# A nanobody against an actinomycete histidine kinase

The site on this actinomycete histidine kinase mixes charged and nonpolar side chains across a helix, strands and loops. A binder has to cover the greasy patches while compensating any charges it shields from water. All structures and binding outcomes here are predictions from modeled complexes, not measurements.

Target sequence: MIDELRRLVHGMMPAALLERGLVAATEDLVDRVPIPTDLDVDAAADRLPPAVESTAYFVVAESLANAVKHARASALAVRLGRVDGLLRIEVRDDGVGGARIGGRGLRGMADRVDALGGQLSVDSPLDQGTRIVADVPCGS

Starting nanobody: QVQLQESGGGLVQAGGSLRLSCAVSGITFDDADMYWYRQAPGKQRELVAIILSGGSTIYADSAKGRFTISRDNTKNTVYLQMDNLKPEDTAVYYCNADLDDEQYWGQGTQVTVSS

The two are predicted to dock like this:
């Protein structure tokens, strides 16, 4: 399960992302997660430039995989929203926190978000879960 | 001998700005990931910002929109620009370098934000 998610993220974009867009691909990801996951998606978070959609998908997939592998969480939440010309991607868990930022997944997220002129934020206090937020410029 | 020397701390009124610097010697700075942490009295040390060796940045939520981390590889120096400072930003700020799974810490610089 975790290995399957990571292969998808690192290998290639899934057919759902290419054919049906970010919202549908995110729904498919959430359906595969073995932890109860709340998904809240803004209708405007679809039909975005391919680079923005692929980056958002990577952030969600990698954040979910990290939560499943490391957090010992009982609940996850994913939010996709469009705010002031930015796509905001938020993934949150109620797990153990204390995430090591130098991990390969977080570096990959940071590099992709930065390449698009965006900003990645992480809060992971011990015993209070992890919250990852990416803001990616998406045009008008 | 690896040395990290922070500077630029001090006393500032709320709403003000400070720029912290951390000069690094004794490692290959261009290959290091650079961190700023802070620790207020009685609290855990917490992440503020990261700049990776490739230049990508990550911020804590409390720093987002107010703080900017940057690096100058020609001077082996990492910076933290802190704007719109609040009393809750009062802490000792620590520079940290991560290279090849080895971590190096500075001694810290005090930032005090008064009302």
């Amino acid at each position: 399960m975790i290995d399957e998610l990571r292969r998808l993220v690192h290998g290639m974009m899934p057919a759902a992302l290419l054919e049906r867009g970010l919202v549908a691909a995110t729904e498919d990801l959430v359906d595969r997660v073995p932890i109860p996951t709340d998904l809240d998606v803004d209708a405007a978070a679809d039909r975005l430039p391919p680079a923005v959609e692929s980056t958002a998908y990577f952030v969600v997939a990698e954040s979910l995989a990290n939560a499943v592998k490391h957090a010992r969480a009982s609940a996850l939440a994913v939010r996709l929203g469009r705010v002031d010309g930015l796509l905001r991607i938020e993934v949150r868990d109620d797990g153990v926190g204390g995430a090591r930022i130098g991990g390969r997944g977080l570096r990959g997220m940071a590099d992709r978000v930065d390449a698009l002129g965006g900003q990645l934020s992480v809060d992971s206090p011990l015993d209070q879960g992890t919250r990852i937020v990416a803001d990616v410029p998406c045009g008008s | 001998q690896v040395q990290l020397q922070e500077s630029g701390g001090g006393l500032v009124q709320a709403g003000g700005s400070l720029r912290l610097s951390c000069a690094v010697s004794g490692i290959t700075f261009d290959d290091a990931d650079m961190y700023w942490y802070r620790q207020a009295p009685g609290k855990q040390r917490e992440l503020v910002a990261i700049i990776l060796s490739g230049g990508s940045t990550i911020y804590a939520d409390s720093a987002k929109g107010r703080f900017t981390i940057s690096r100058d590889n020609t001077k082996n120096t990492v910076y933290l620009q802190m704007d719109n400072l609040k009393p809750e930003d009062t802490a000792v700020y620590y520079c940290n370098a991560d290279l090849d799974d080895e971590q190096y810490w500075g001694q810290g610089t005090q930032v005090t934000v008064s009302s």

Numbering runs sequentially along each chain, rather than by an antibody scheme. Each variant is built on, and compared with, the best design so far.

## 1. Position 56

Proline in place of the binder's Ser56, in CDR2, is expected to reduce affinity sharply. Serine rests against the target's helix at Ala110 and hydrogen bonds to Asp111. Proline cannot donate a hydrogen bond and constrains the backbone, which may explain why no reliable pose emerges.

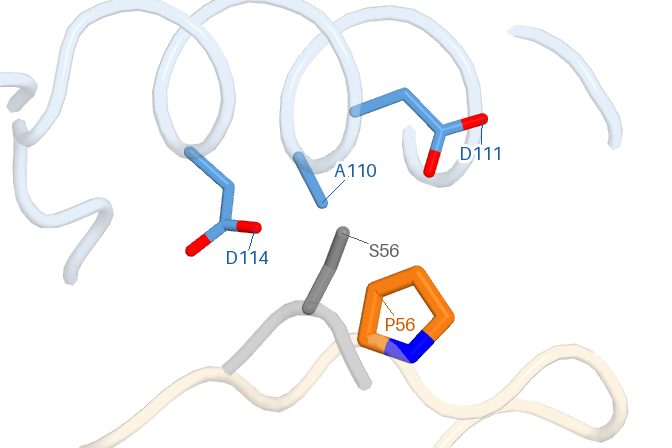
Proline in place of Ser56, with the old side chain gray, the new one orange, and target residues Ala110, Asp111 and Asp114 blue. Only one of the repeated predictions is pictured each time, with dashes for its possible hydrogen bonds; the text follows the consensus of the predictions, so the two can differ.

## 2. Position 56

Arginine in place of Ser56 is expected to hurt badly. A positive charge might seem a good partner for the target's Asp111, but the complex cannot be placed with confidence. The long side chain may not fit where serine sits.

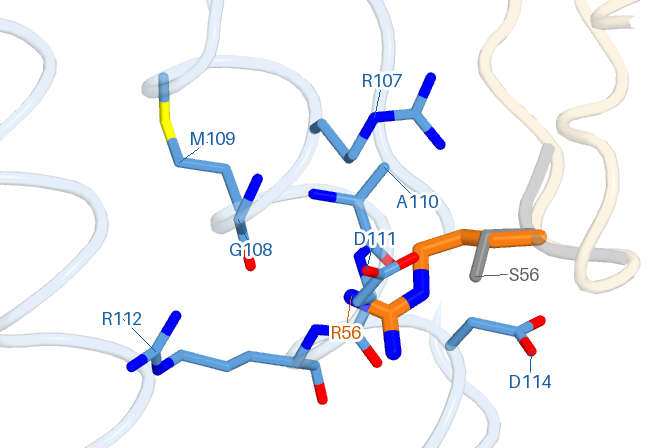
Arginine in place of Ser56, overlaid on the earlier pose near target Arg107, Ala110, Asp111 and Asp114.

## 3. Positions 56 and 58

Together, proline in place of Ser56 and glutamine in place of Ile58 are expected to reduce affinity greatly. The binder's Ile58, also in CDR2, covers the target's nonpolar Ala110, Leu120 and Val122, unpromising surroundings for an amide. The pose is uncertain, but proline alone does similar damage, so glutamine's share is unknown.

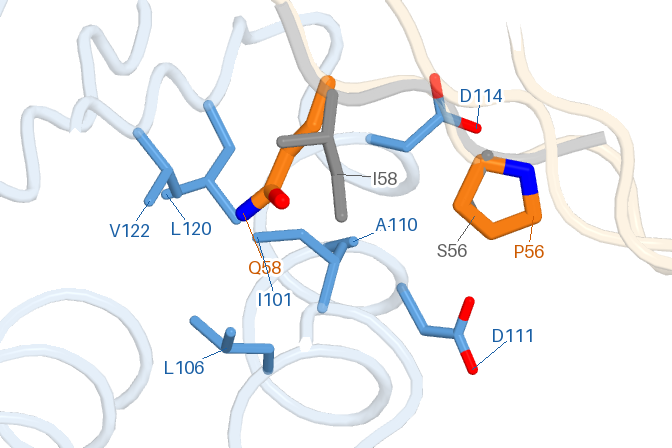
Proline in place of Ser56 and glutamine in place of Ile58, overlaid on the earlier pose near target Ala110, Asp111, Leu120 and Val122.

## 4. Position 56

Alanine in place of Ser56 is expected to hurt, though less than proline or arginine. No dependable pose results. Alanine is essentially serine without its hydroxyl, suggesting that the hydrogen bond to the target's Asp111 matters and smallness alone is insufficient.

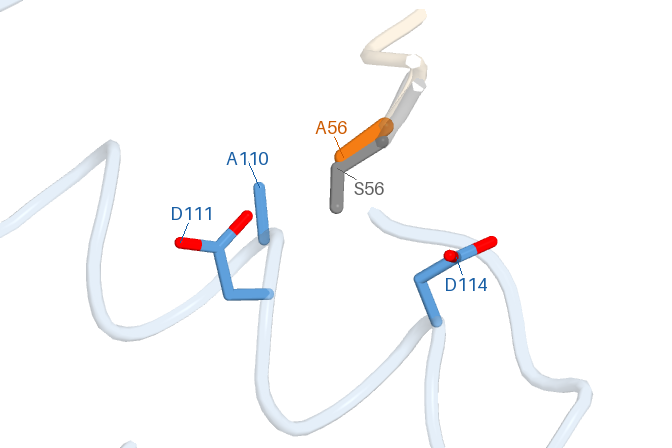
Alanine in place of Ser56, beside target Ala110, Asp111 and Asp114.

## 5. Position 98

Glutamine in place of Asp98, in CDR3, leaves predicted affinity about the same. The salt bridge to the target's Arg100 disappears and glutamine finds no lasting partner, while the binder's Tyr35 gains contact with target Ile101. The bridge may be dispensable, or the new packing may offset it. Asp98 stays.

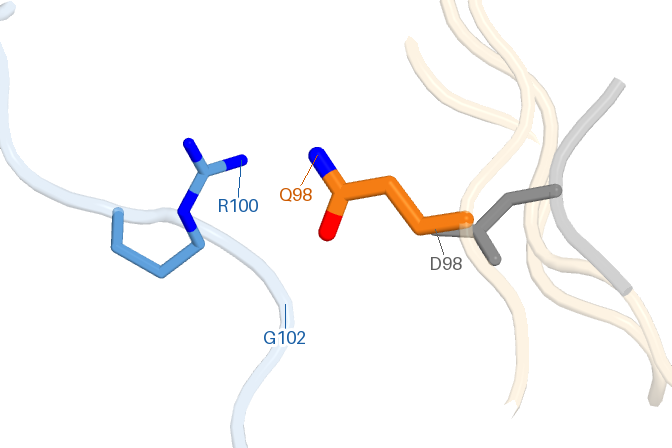
Glutamine in place of Asp98, near target Arg100 and Gly102.

## 6. Position 50

A large drop in affinity is expected with tyrosine in place of Ile50. This CDR2 isoleucine lies against Ile101 in a target loop, a natural pairing of aliphatic groups. The variant has no convincing pose, perhaps because the larger ring crowds that loop.

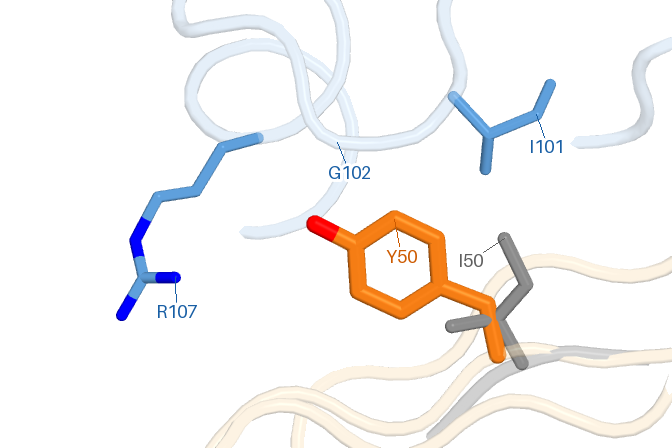
Tyrosine in place of Ile50, near target Ile101, Gly102 and Arg107.

## 7. Positions 52 and 56

Lysine in place of Leu52, with aspartate in place of Ser56, is expected to hurt severely. In CDR2, leucine leans on the target's Arg107 and serine bonds to its Asp111, so each mutation could bring like charges together. With the pose unresolved and both changed at once, neither can be singled out.

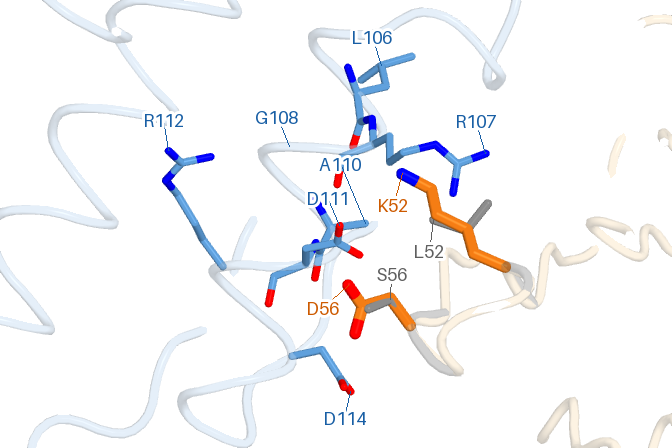
Lysine in place of Leu52 and aspartate in place of Ser56, overlaid on the earlier pose near target Arg107, Asp111 and Asp114.

## 8. Positions 30 and 98

Serine in place of Asp30 and glutamate in place of Asp98 are together expected to enhance affinity. Position 30, in CDR1, has no persistent target contact before or after. Glutamate gives up the salt bridge to the target's Arg100 and only grazes Ile101 and Gly102, while the binder's Tyr35 settles against Ile101. These contacts do not clearly explain the gain or assign it to either mutation. Both carry forward in the best design so far.

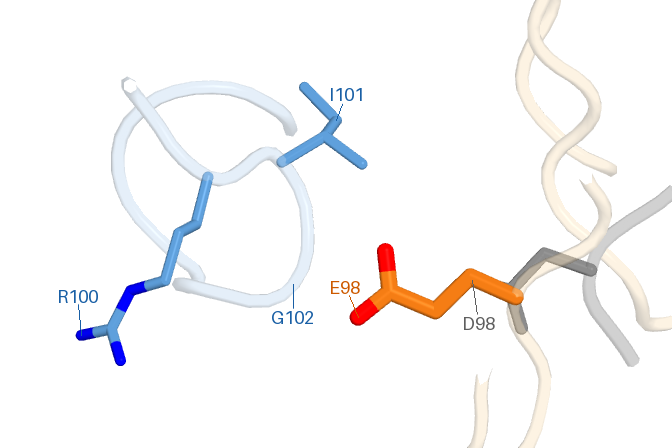
Glutamate in place of Asp98, near target Arg100, Ile101 and Gly102.

## 9. Position 102

Isoleucine in place of Glu102 is expected to make little difference. Neither side chain at this CDR3 position holds a contact with the target, so the added hydrophobic surface has nothing to cover. The binder's Tyr59 picks up packing on target Gln119 without evident benefit, and Glu102 stays.

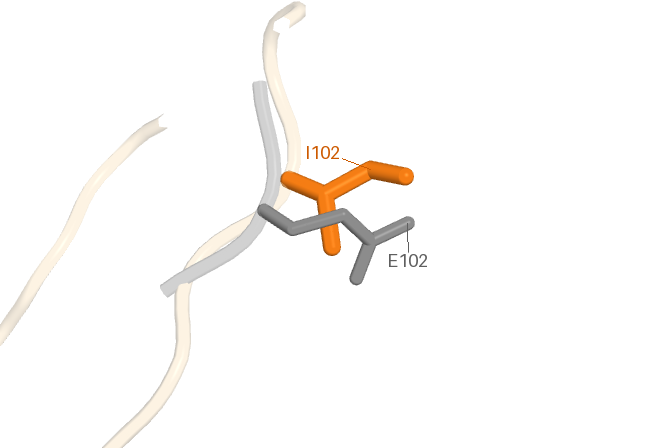
Isoleucine in place of Glu102, with no target residue near enough to draw.

## 10. Position 56

With lysine in place of Ser56, affinity is expected to fall steeply. In the best design so far, serine touches the target's Asp114 as well as Ala110 and still bonds to Asp111. Despite those two acids, lysine yields no trustworthy pose, suggesting that fit outweighs charge here.

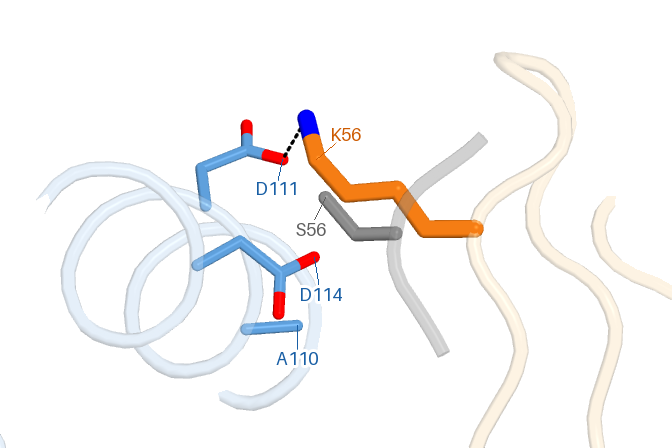
Lysine in place of Ser56, beside target Ala110, Asp111 and Asp114.

## 11. Positions 52 and 59

Asparagine in place of Leu52, combined with leucine in place of Tyr59, is expected to hurt substantially. Asparagine trades packing on the target's Arg107 for a hydrogen bond to Asp111. Leu59, in CDR2, keeps the backbone hydrogen bonds to target strand residues Leu120 and Val122 and touches Gln119. The binder's Thr57 gains a backbone hydrogen bond to that glutamine, while framework Lys64 loses contact with it. The new polar contacts may not repay the lost packing, though the two mutations cannot be separated.

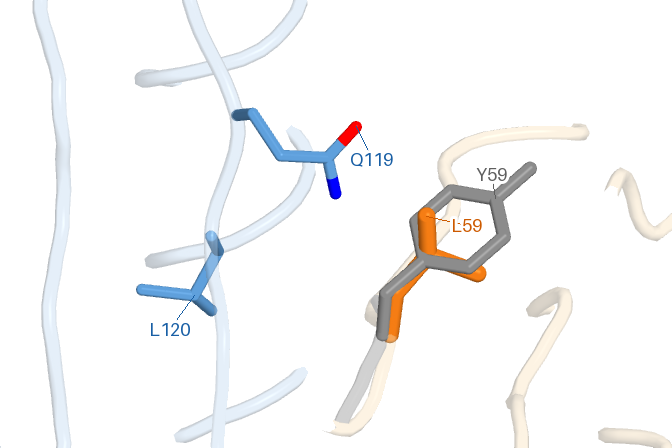
Leucine in place of Tyr59, beside target Gln119 and Leu120.

## 12. Position 56

Arginine in place of Ser56, now alongside Ser30 and Glu98, is again expected to reduce affinity sharply. No credible pose replaces serine's fit against the target's Ala110, Asp111 and Asp114. The changes in the other loops do not appear to make room for it.

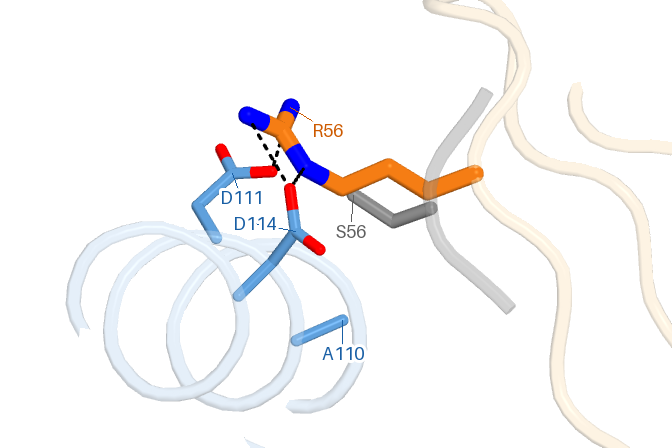
Arginine in place of Ser56, beside target Ala110, Asp111 and Asp114.

## 13. Position 56

Phenylalanine in place of Ser56 is expected to hurt greatly. Its ring is bulky and cannot hydrogen bond to the target's Asp111 as serine does. The pose is unreliable, consistent with a cramped, polar spot on the helix.

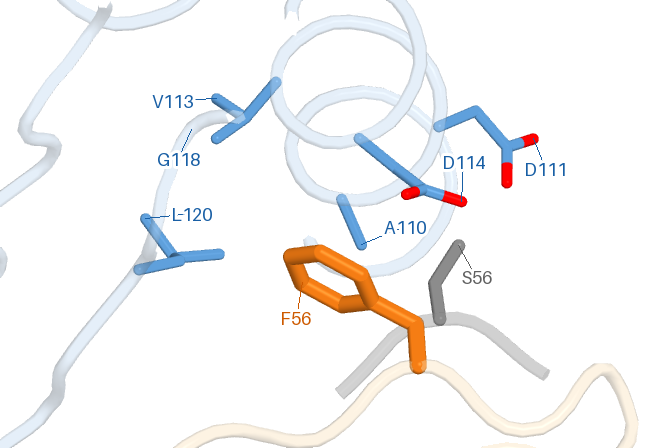
Phenylalanine in place of Ser56, near target Ala110, Asp111, Asp114 and Leu120.

## 14. Positions 35 and 52

Tryptophan in place of Tyr35, plus glutamate in place of Leu52, is expected to reduce affinity drastically. The binder's Tyr35, in CDR1, lies on the target's Ile101, and its Leu52 on Arg107. Glutamate could in principle pair with that arginine, yet no well-defined complex emerges. The bigger ring, the loss of leucine's packing, or both could be responsible.

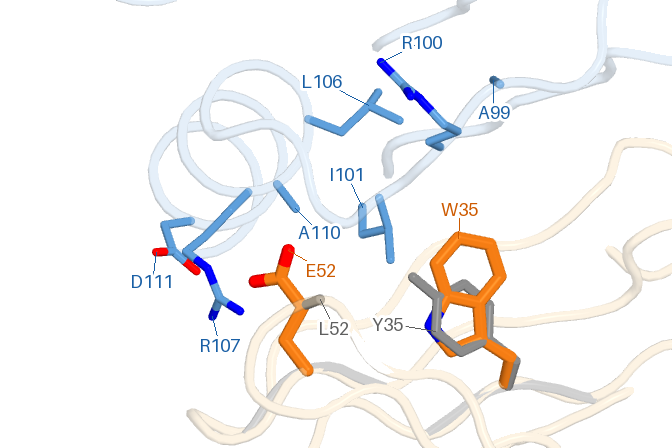
Tryptophan in place of Tyr35 and glutamate in place of Leu52, overlaid on the earlier pose near target Arg100, Ile101 and Arg107.

## 15. Position 56

Asparagine in place of Ser56 is expected to hurt considerably. Its amide could donate a hydrogen bond to the target's Asp111, but the pose remains uncertain. The position seems to need serine's short reach as well as its polarity.

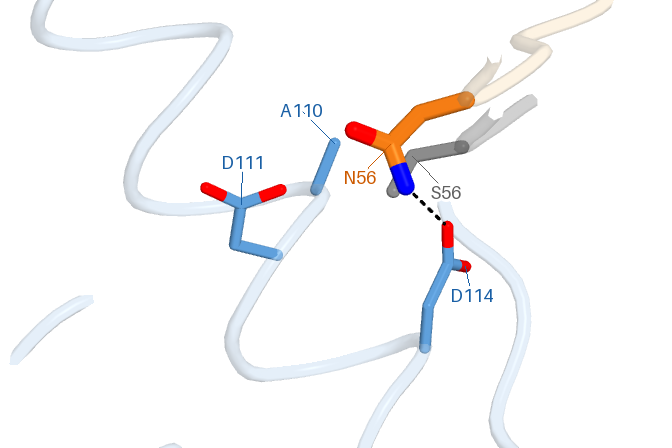
Asparagine in place of Ser56, beside target Ala110, Asp111 and Asp114.

## 16. Position 58

Valine in place of Ile58 is expected to help. One carbon smaller, it retains contact with the target's Leu120, Ser121 and Val122 but exchanges Ala110 for Leu106. Elsewhere, the binder's Tyr35 and Ile50 leave target Ile101. Tyr35 now lies against target Arg100, which also hydrogen bonds to Asn96 and Gln103 of CDR3. The smaller side chain may let the interface reseat while keeping the nonpolar patch covered. Val58 joins the best design so far.

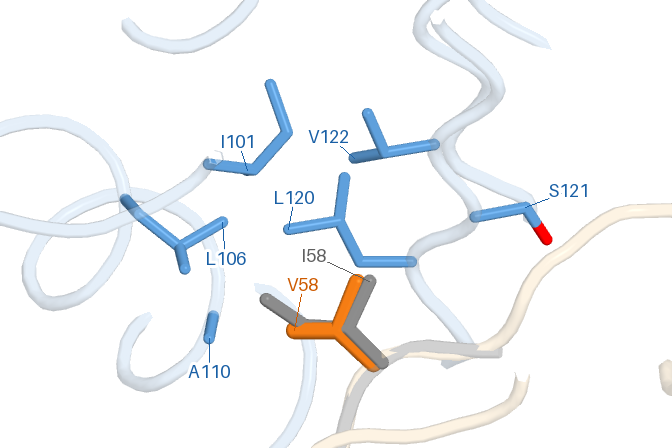
Valine in place of Ile58, near target Leu106, Ala110, Leu120, Ser121 and Val122.

## 17. Position 52

Phenylalanine in place of Leu52 is expected to enhance affinity. Leucine packs only against the target's Arg107, whereas the ring spans Leu106, Arg107 and Ala110. The binder's Thr57 also gains a backbone hydrogen bond to target Asp114. Broader nonpolar coverage of the helix is a plausible reason, and aromatic rings generally sit well against arginine. Phe52 is kept.

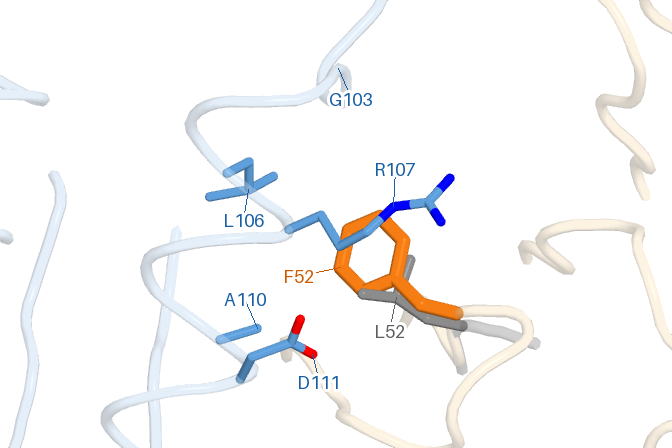
Phenylalanine in place of Leu52, near target Leu106, Arg107, Ala110 and Asp111.

## What this target wants

The best design overall carries Ser30, Phe52, Val58 and Glu98. It is predicted to bind far better than the starting nanobody, with a confidently modeled interface.

Final sequence: QVQLQESGGGLVQAGGSLRLSCAVSGITFSDADMYWYRQAPGKQRELVAIIFSGGSTVYADSAKGRFTISRDNTKNTVYLQMDNLKPEDTAVYYCNAELDDEQYWGQGTQVTVSS

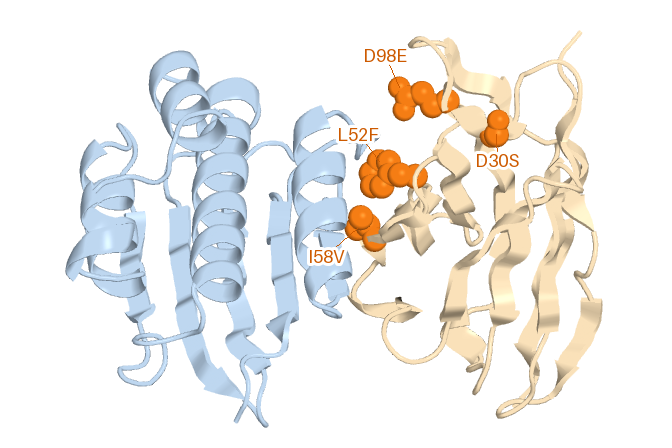
The final complex, with the target pale blue, the binder pale orange and side chains that differ from the start as orange spheres.

The predictions favor an interface centered on CDR2: serine at 56 to bond with the target's Asp111, an aromatic ring at 52 over its helix, and a compact hydrophobic side chain at 58 between target Leu106 and the strand. The backbone at binder position 59 pairs with that strand at Leu120 and Val122.

Around this core, the final model surrounds the target's Arg100 with the binder's Tyr35, Tyr37, Asn96, Gln103 and Glu98, which now forms a salt bridge to it. Binder Asp33, Asp61 and Lys64 pair with target Arg107, Arg131 and Asp135, respectively, and binder Leu47 covers target Ile101, although these positions are untested.

The predictions argue against every tested replacement of the binder's Ser56 and against tyrosine at 50. Polar or charged residues at 52 also look unfavorable, though they appear only alongside other mutations. At this site, a nearby opposite charge is a weaker guide than the size and shape of the side chain.